Scientist: The target is the bacterial transcriptional repressor NrdR: MKCPFCKALETSVVESRTADDGGSIRRRRLCEKCGKRFTTYEEVRSSVLWVVKKDGRREPFDREKLKRGILKAIEKRPVSLELIDEVASEVEREMLRKETEEISSRQIGNAVLRKLRKIDKVAWLRFASVYLEFEDLSDFEKAMKALDQDGQG

The starting binder is: MESRFARVIREFYRELAGDDPGGPEDRLRLAEAFFMLLYAYGGATEEDLEALIEIGRENNSDLSPEERARLERVFDEARAEFRRRKAAQ

Predicted structure:
Amino acid sequence: MKCPFCKALETSVVESRTADDGGSIRRRRLCEKCGKRFTTYEEVRSSVLWVVKKDGRREPFDREKLKRGILKAIEKRPVSLELIDEVASEVEREMLRKETEEISSRQIGNAVLRKLRKIDKVAWLRFASVYLEFEDLSDFEKAMKALDQDGQG
Amino acid sequence: MESRFARVIREFYRELAGDDPGGPEDRLRLAEAFFMLLYAYGGATEEDLEALIEIGRENNSDLSPEERARLERVFDEARAEFRRRKAAQ
């Protein structure tokens, strides 16, 4: 484990214990070069990220499917294919950082919308109309308020 | 007599367009995006469609006659698309 202070590779574990009700291992580490101590947590990471559909079905996260959905929203917009790939990659990394095996399609959609807002507000609005599947006006109003607040931050 | 849909969209259109509505292309594409919202709203009526067209005109009153003609073609396409979607339901 690389030391976060001096970046030396000469670090050792001095204590280990289970954490998070057995879901992770907490380790106290000592850097043998700078003498500082730091704590790390080890946990199982799934190599497969599951998307939970509205009806409760699960399907694997498909980065190419996400890219195709974004591409549809940016039709007629001056946004490069490289930028679409970056957005999809950033969303995937963000979802993996949530430390869960399952995510909702709404979480994916909201993450895409936060990134599209920084790029093009028309693409943002078009993606919202396709991906969020508004069934009534109160859902629409809530979604629009949430996107406004995130975009200001 | 404005519907709830029209009231919500009028406010949001103004907020998105208000600070910098952009050039003619950006305005056309914003109008198109609002029609995509209309289509996604399952309860949308013909009255909602016409209200959105009126809102689009209001927010683009400063366009040239040529640019306005392009916007009116976007509205005509939106009417056709709305009716196709209703017929498929």
């Amino acid at each position: 484990m690389k030391c976060p202070f001096c970046k030396a590779l000469e670090t050792s574990v001095v204590e280990s214990r289970t954490a998070d009700d057995g879901g992770s291992i907490r380790r106290r580490r000592l850097c043998e070069k700078c003498g500082k101590r730091f704590t790390t947590y080890e946990e199982v990471r799934s190599s497969v990220l599951w998307v939970v559909k509205k009806d409760g079905r699960r399907e694997p996260f498909d980065r190419e499917k996400l890219k195709r959905g974004i591409l549809k929203a940016i039709e007629k917009r001056p946004v490069s294919l490289e930028l679409i790939d970056e957005v999809a990659s950033e969303v995937e990394r963000e979802m993996l950082r949530k430390e869960t095996e399952e995510i909702s399609s709404r979480q994916i959609g909201n993450a895409v919308l936060r990134k599209l807002r920084k790029i093009d507000k028309v693409a943002w609005l078009r993606f919202a109309s396709v991906y969020l599947e508004f069934e009534d006006l109160s859902d629409f109003e809530k979604a629009m308020k949430a996107l406004d607040q995130d975009g200001q931050g | 007599m404005e519907s709830r849909f029209a009231r919500v969209i009028r406010e949001f259109y103004r907020e998105l367009a208000g600070d910098d509505p952009g050039g003619p292309e950006d305005r056309l594409r914003l109008a198109e995006a609002f029609f995509m919202l209309l289509y996604a709203y399952g309860g949308a009526t013909e009255e909602d469609l016409e209200a959105l067209i009126e809102i689009g005109r209001e927010n683009n009153s400063d366009l040239s006659p040529e640019e306005r003609a392009r916007l009116e073609r976007v509205f005509d396409e939106a009417r056709a698309e709305f009716r196709r979607r209703k017929a498929a339901q």

Colleague: The structures here are computed rather than measured, so every effect on binding is a prediction.

Scientist: Suppose the binder takes I to M at position 9 and L to V at position 37. I9, in helix 1, touches target F140, while L37, in helix 2, touches target S129, F134 and F140. Would that be an upgrade?

Colleague: Yes, a predicted upgrade, and this becomes the current lead. M9 keeps F140, while V37 rests against target L125 and F140. Binder Y41 loses target D136. The pair may fit better around F140, but neither mutation can be credited alone.

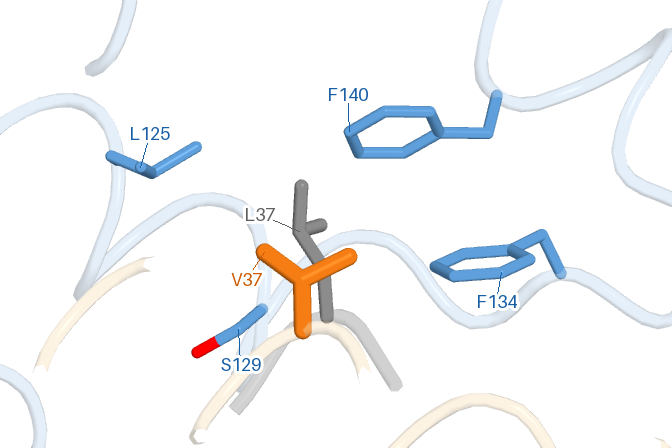
L to V at position 37, with the old side chain gray, the new one orange, and target L125, S129, F134 and F140 blue. Throughout, dashed lines are the polar contacts of just the one model drawn; a bond that most other predictions lack is treated as absent in the text.

Scientist: Can L to Q at position 16, with M to A at position 36, be regarded as beneficial? Binder L16 lies against target K121 and W124, with a backbone hydrogen bond to K121. M36 only grazes target R126, S129 and V130.

Colleague: No, it is predicted to be highly detrimental, and no reliable complex emerges. A polar amide may be a poor substitute for leucine beside tryptophan, though the change at 36 could contribute.

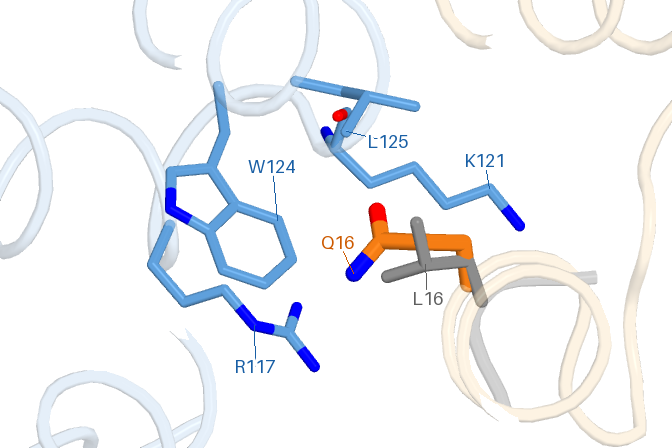
L to Q at position 16, overlaid on the earlier pose, with target R117, K121, W124 and L125.

Scientist: Rate F to Y at position 34 as positive, negative or null for affinity. This helix 2 ring contacts target L125.

Colleague: Strongly negative, most likely, as the binder has no dependable predicted placement. Tyrosine adds only a hydroxyl, which perhaps lands somewhere tight and nonpolar without a hydrogen-bond partner.

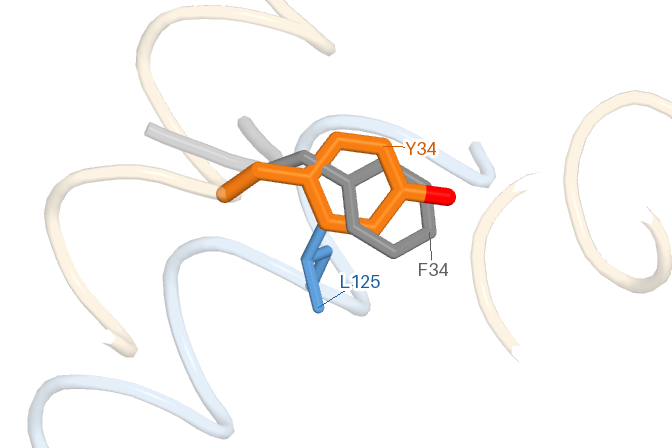
F to Y at position 34, beside target L125.

Scientist: Tell me whether affinity improves with L to Y at position 30 plus F to I at position 34. The original residues touch target V122 and L125, respectively.

Colleague: No, predicted affinity drops sharply, with no convincing bound arrangement. Reshaping two neighbors on one helical face may spoil the fit to this hydrophobic patch, but their effects can't be separated.

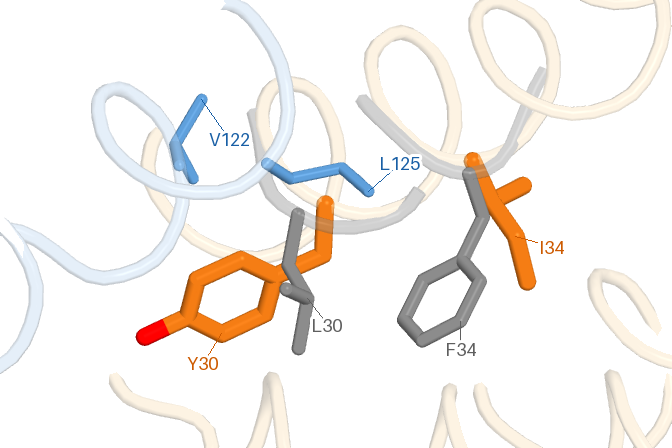
L to Y at position 30 and F to I at position 34, with target V122 and L125.

Scientist: Suppose we swap A to L at position 40, where helix 2 sits against target S129. Is that an upgrade?

Colleague: No, a large predicted downgrade, leaving the binding mode uncertain. Alanine allows a close approach, and there is probably no room for leucine.

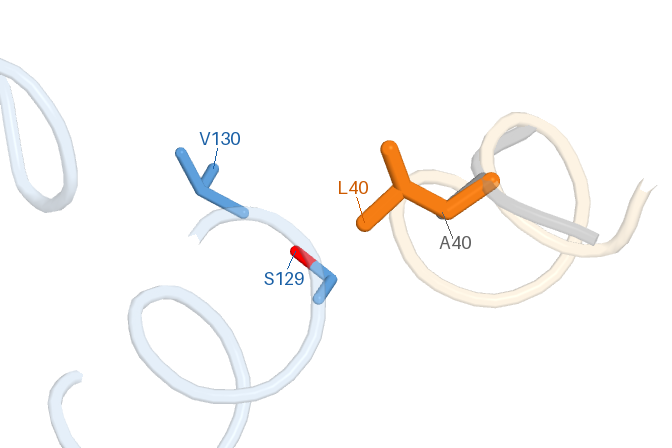
A to L at position 40, overlaid on the earlier pose, with target S129 and V130.

Scientist: Is V to N at position 8 beneficial? That helix 1 valine leans on target E141.

Colleague: No, it is severely detrimental in the prediction, which yields no trustworthy complex. Valine may be covering the nonpolar stem of the glutamate. Asparagine would do that poorly, and it also tends to weaken helices.

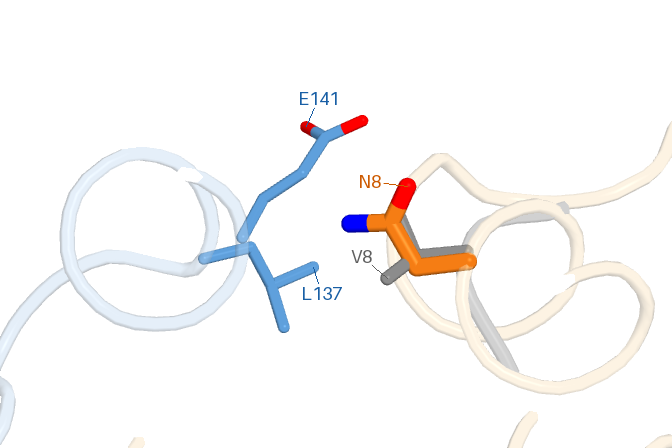
V to N at position 8, overlaid on the earlier pose, with target L137 and E141.

Scientist: How would you rate D to E at position 20 with R to V at position 29? The binder's loop residue D20 has a backbone hydrogen bond to target K121, and R29, in helix 2, touches target R77 and V122.

Colleague: Negative for predicted affinity. E20 finds no lasting partner, and V29 meets target K76 instead. Binder L16 also loses target W124, and binder A40 loses target S129. That suggests a shift across the interface, which either mutation could cause.

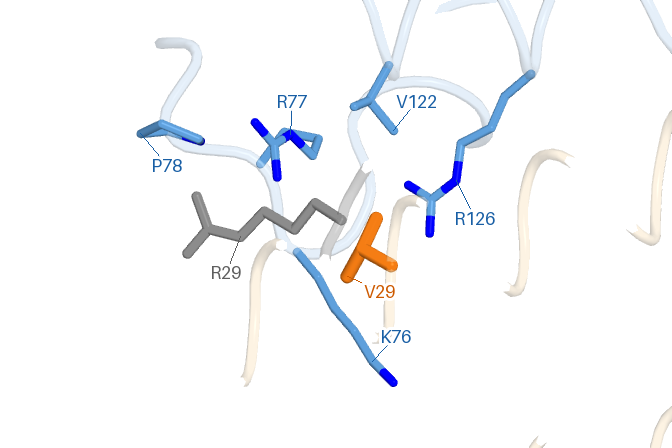
R to V at position 29, with target K76, R77, P78, V122 and R126.

Scientist: Does F to Q at position 12 improve affinity? This helix 1 phenylalanine contacts target M144.

Colleague: No, predicted affinity is about steady, so the current lead still carries only M9 and V37 as changes. Q12 keeps M144, while binder V8 gains target L137 and binder Y41 regains target D136. The aromatic ring appears dispensable.

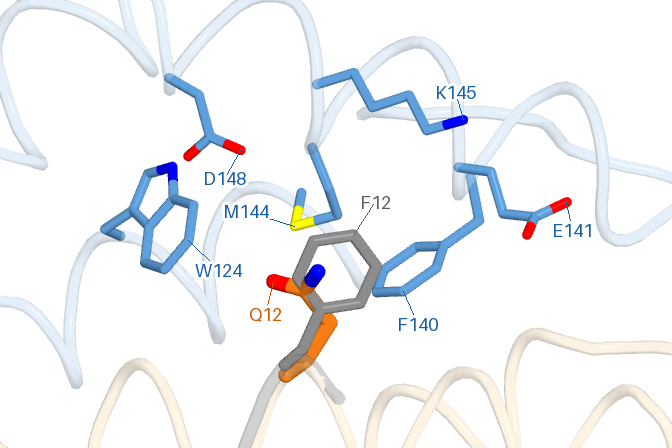
F to Q at position 12, with target residues including W124, F140 and M144.

Scientist: Suppose someone makes V to F at position 37, where valine touches target L125 and F140. Would binding get an upgrade?

Colleague: No, a steep predicted downgrade, with no credible docked structure. Both leucine and valine allow a modelled complex, so the bigger, rigid ring probably overfills the space.

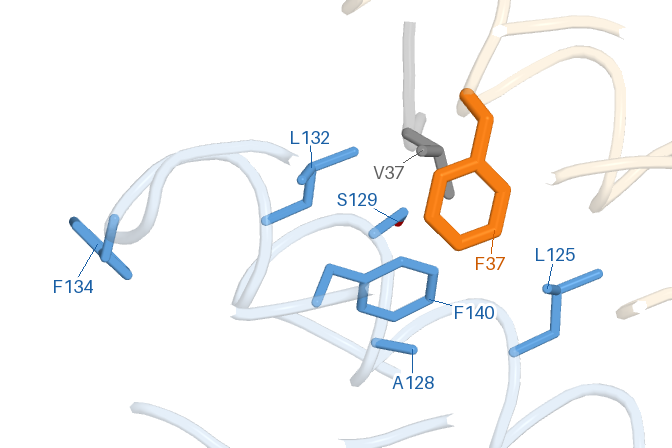
V to F at position 37, with target residues including L125, S129, F134 and F140.

Scientist: Can A to V at position 40 count as beneficial? The current lead's alanine still sits against target S129.

Colleague: No, it is predicted to be very detrimental, and the binder finds no clear seat. As with leucine, crowding is plausible, and valine's branch close to the backbone also suits a helix less well.

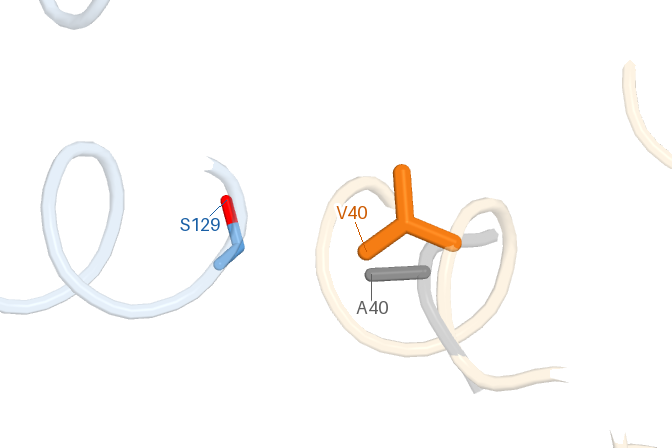
A to V at position 40, overlaid on the earlier pose, with target S129.

Scientist: Rate F to A at position 12, which removes the ring lying on target M144.

Colleague: Positive, according to the prediction, and it joins the current lead. A12 touches target F140 as well as M144. Binder E15 gains M144 and binder L16 gains target L125, although binder A40 loses target S129. Smaller than phenylalanine or glutamine, and a good helix former, alanine may let helix 1 settle closer.

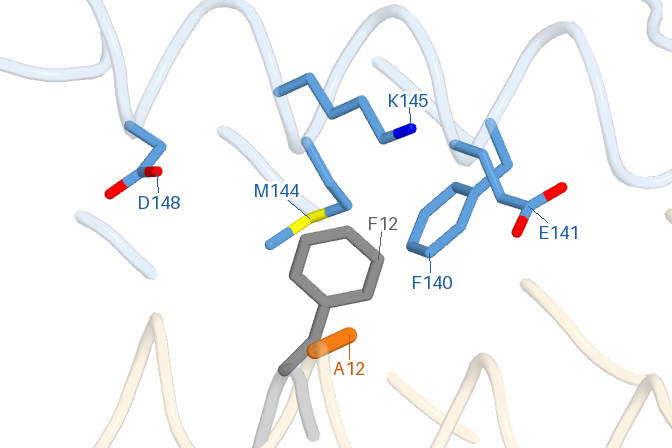
F to A at position 12, with target F140, E141, M144, K145 and D148.

Scientist: Tell me whether R to A at position 29 improves affinity. In the current lead, that arginine touches target V122.

Colleague: Yes, predicted affinity improves, and this mutation is carried forward too. A29 keeps V122, binder R4 gains a salt bridge to target D136, and binder V37 reaches target F134. Removing a long, positive side chain near target R77 may ease the approach. Valine also removed the charge, but it is branched and came with a second mutation.

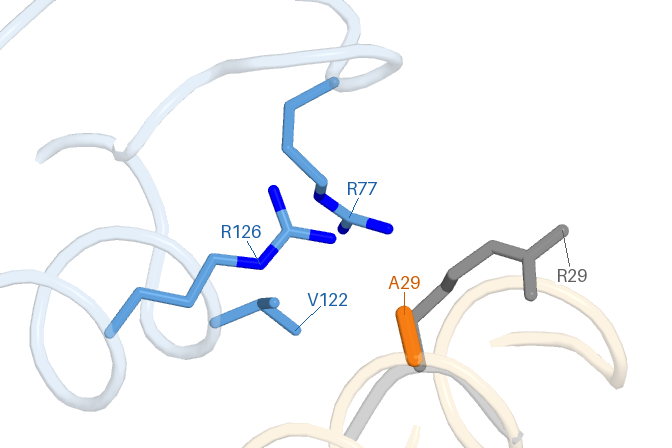
R to A at position 29, with target R77, V122 and R126.

Scientist: Suppose L to Q at position 16 comes alone. Leucine now contacts target W124 and L125, with the backbone hydrogen bond to K121. An upgrade?

Colleague: No, a predicted downgrade. Q16 keeps the hydrogen bond but lies against target K121 and M144, leaving W124 and L125. Binder A40 regains target S129, which apparently doesn't make up for the lost hydrophobic packing.

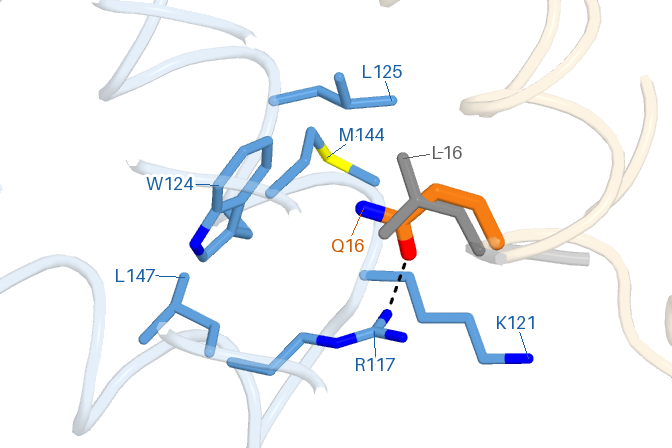
L to Q at position 16, with target residues including K121, W124, L125 and M144.

Scientist: Would L to F at position 30 be beneficial? That leucine rests on target V122.

Colleague: No, it is inconsequential for predicted binding, so L30 stays. F30 spans target K121, V122 and L125. Binder E11 gains target M144, and target R117 gains a contact with binder L16 and a backbone hydrogen bond with binder E15. However, binder V37 loses L125. The contacts alone don't explain why the additions bring no benefit.

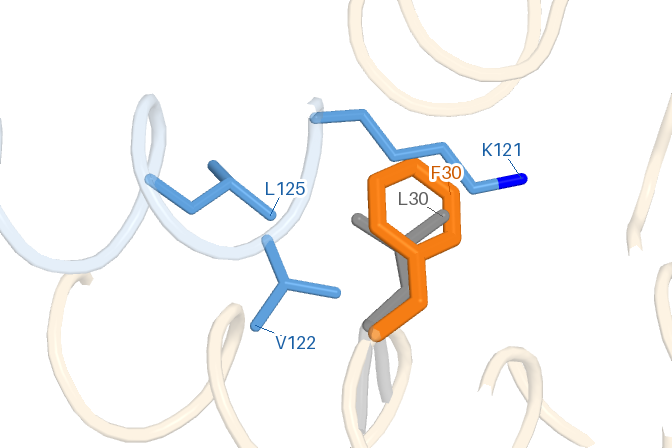
L to F at position 30, with target K121, V122 and L125.

Scientist: Is M to D at position 36 positive, negative or null? This helix 2 methionine now lies against target R126.

Colleague: Negative for predicted affinity. D36 only brushes target R126 and S129, with no salt bridge despite the opposite charge on the arginine. Aspartate may be too short to replace methionine's packing, and it is a poorer helix former.

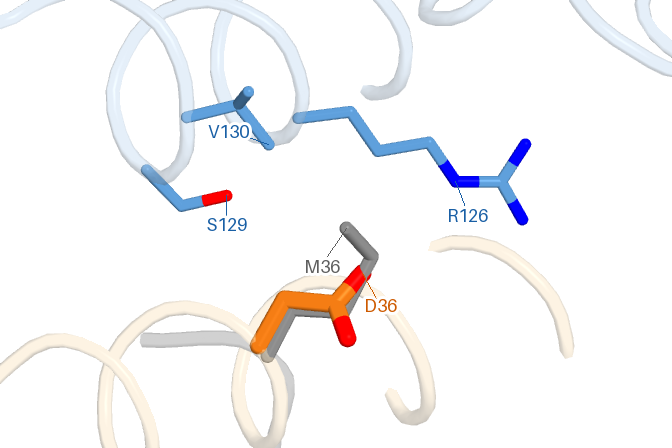
M to D at position 36, with target R126, S129 and V130.

Scientist: Which design is best overall?

Colleague: The one combining I to M at position 9, F to A at position 12, R to A at position 29 and L to V at position 37. It is predicted to bind far better than the start, with a confidently modelled interface. Its sequence is: MESRFARVMREAYRELAGDDPGGPEDRLALAEAFFMVLYAYGGATEEDLEALIEIGRENNSDLSPEERARLERVFDEARAEFRRRKAAQ

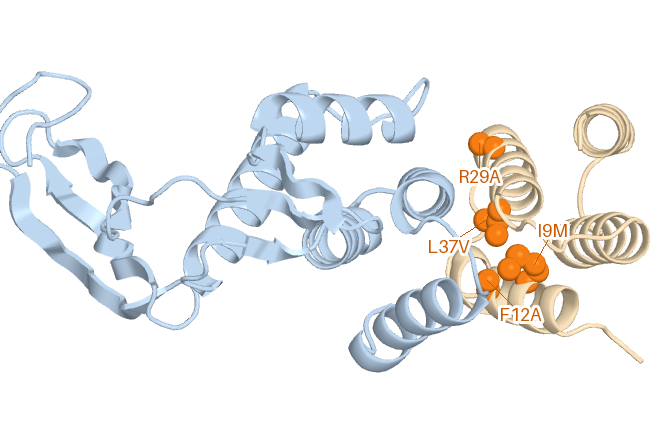
The whole final complex, with the target pale blue, the binder pale orange, and side chains that differ from the start as orange spheres.

Scientist: So what does this target want from a binder?

Colleague: The predictions favor two helices presenting a closely fitted hydrophobic face. On helix 1, binder F5, V8, M9 and A12 cover target L137, F140 and M144, while binder L16 covers target W124 and L125. On helix 2, binder A29 and L30 meet target V122, and binder A33, F34 and V37 gather around target L125, with V37 also reaching F134 and F140. Salt bridges flank this face, from binder R4 to target D136 and E141 and from binder D26 to target R77, though no trial mutates those residues.

Within the binder, the predictions favor alanine at 12, 29 and 40, a modest aliphatic side chain at 37, phenylalanine at 34, and leucine or phenylalanine at 30. They disfavor extra bulk at 37 and 40, and the more polar replacements tried at 8, 16, 34 and 36.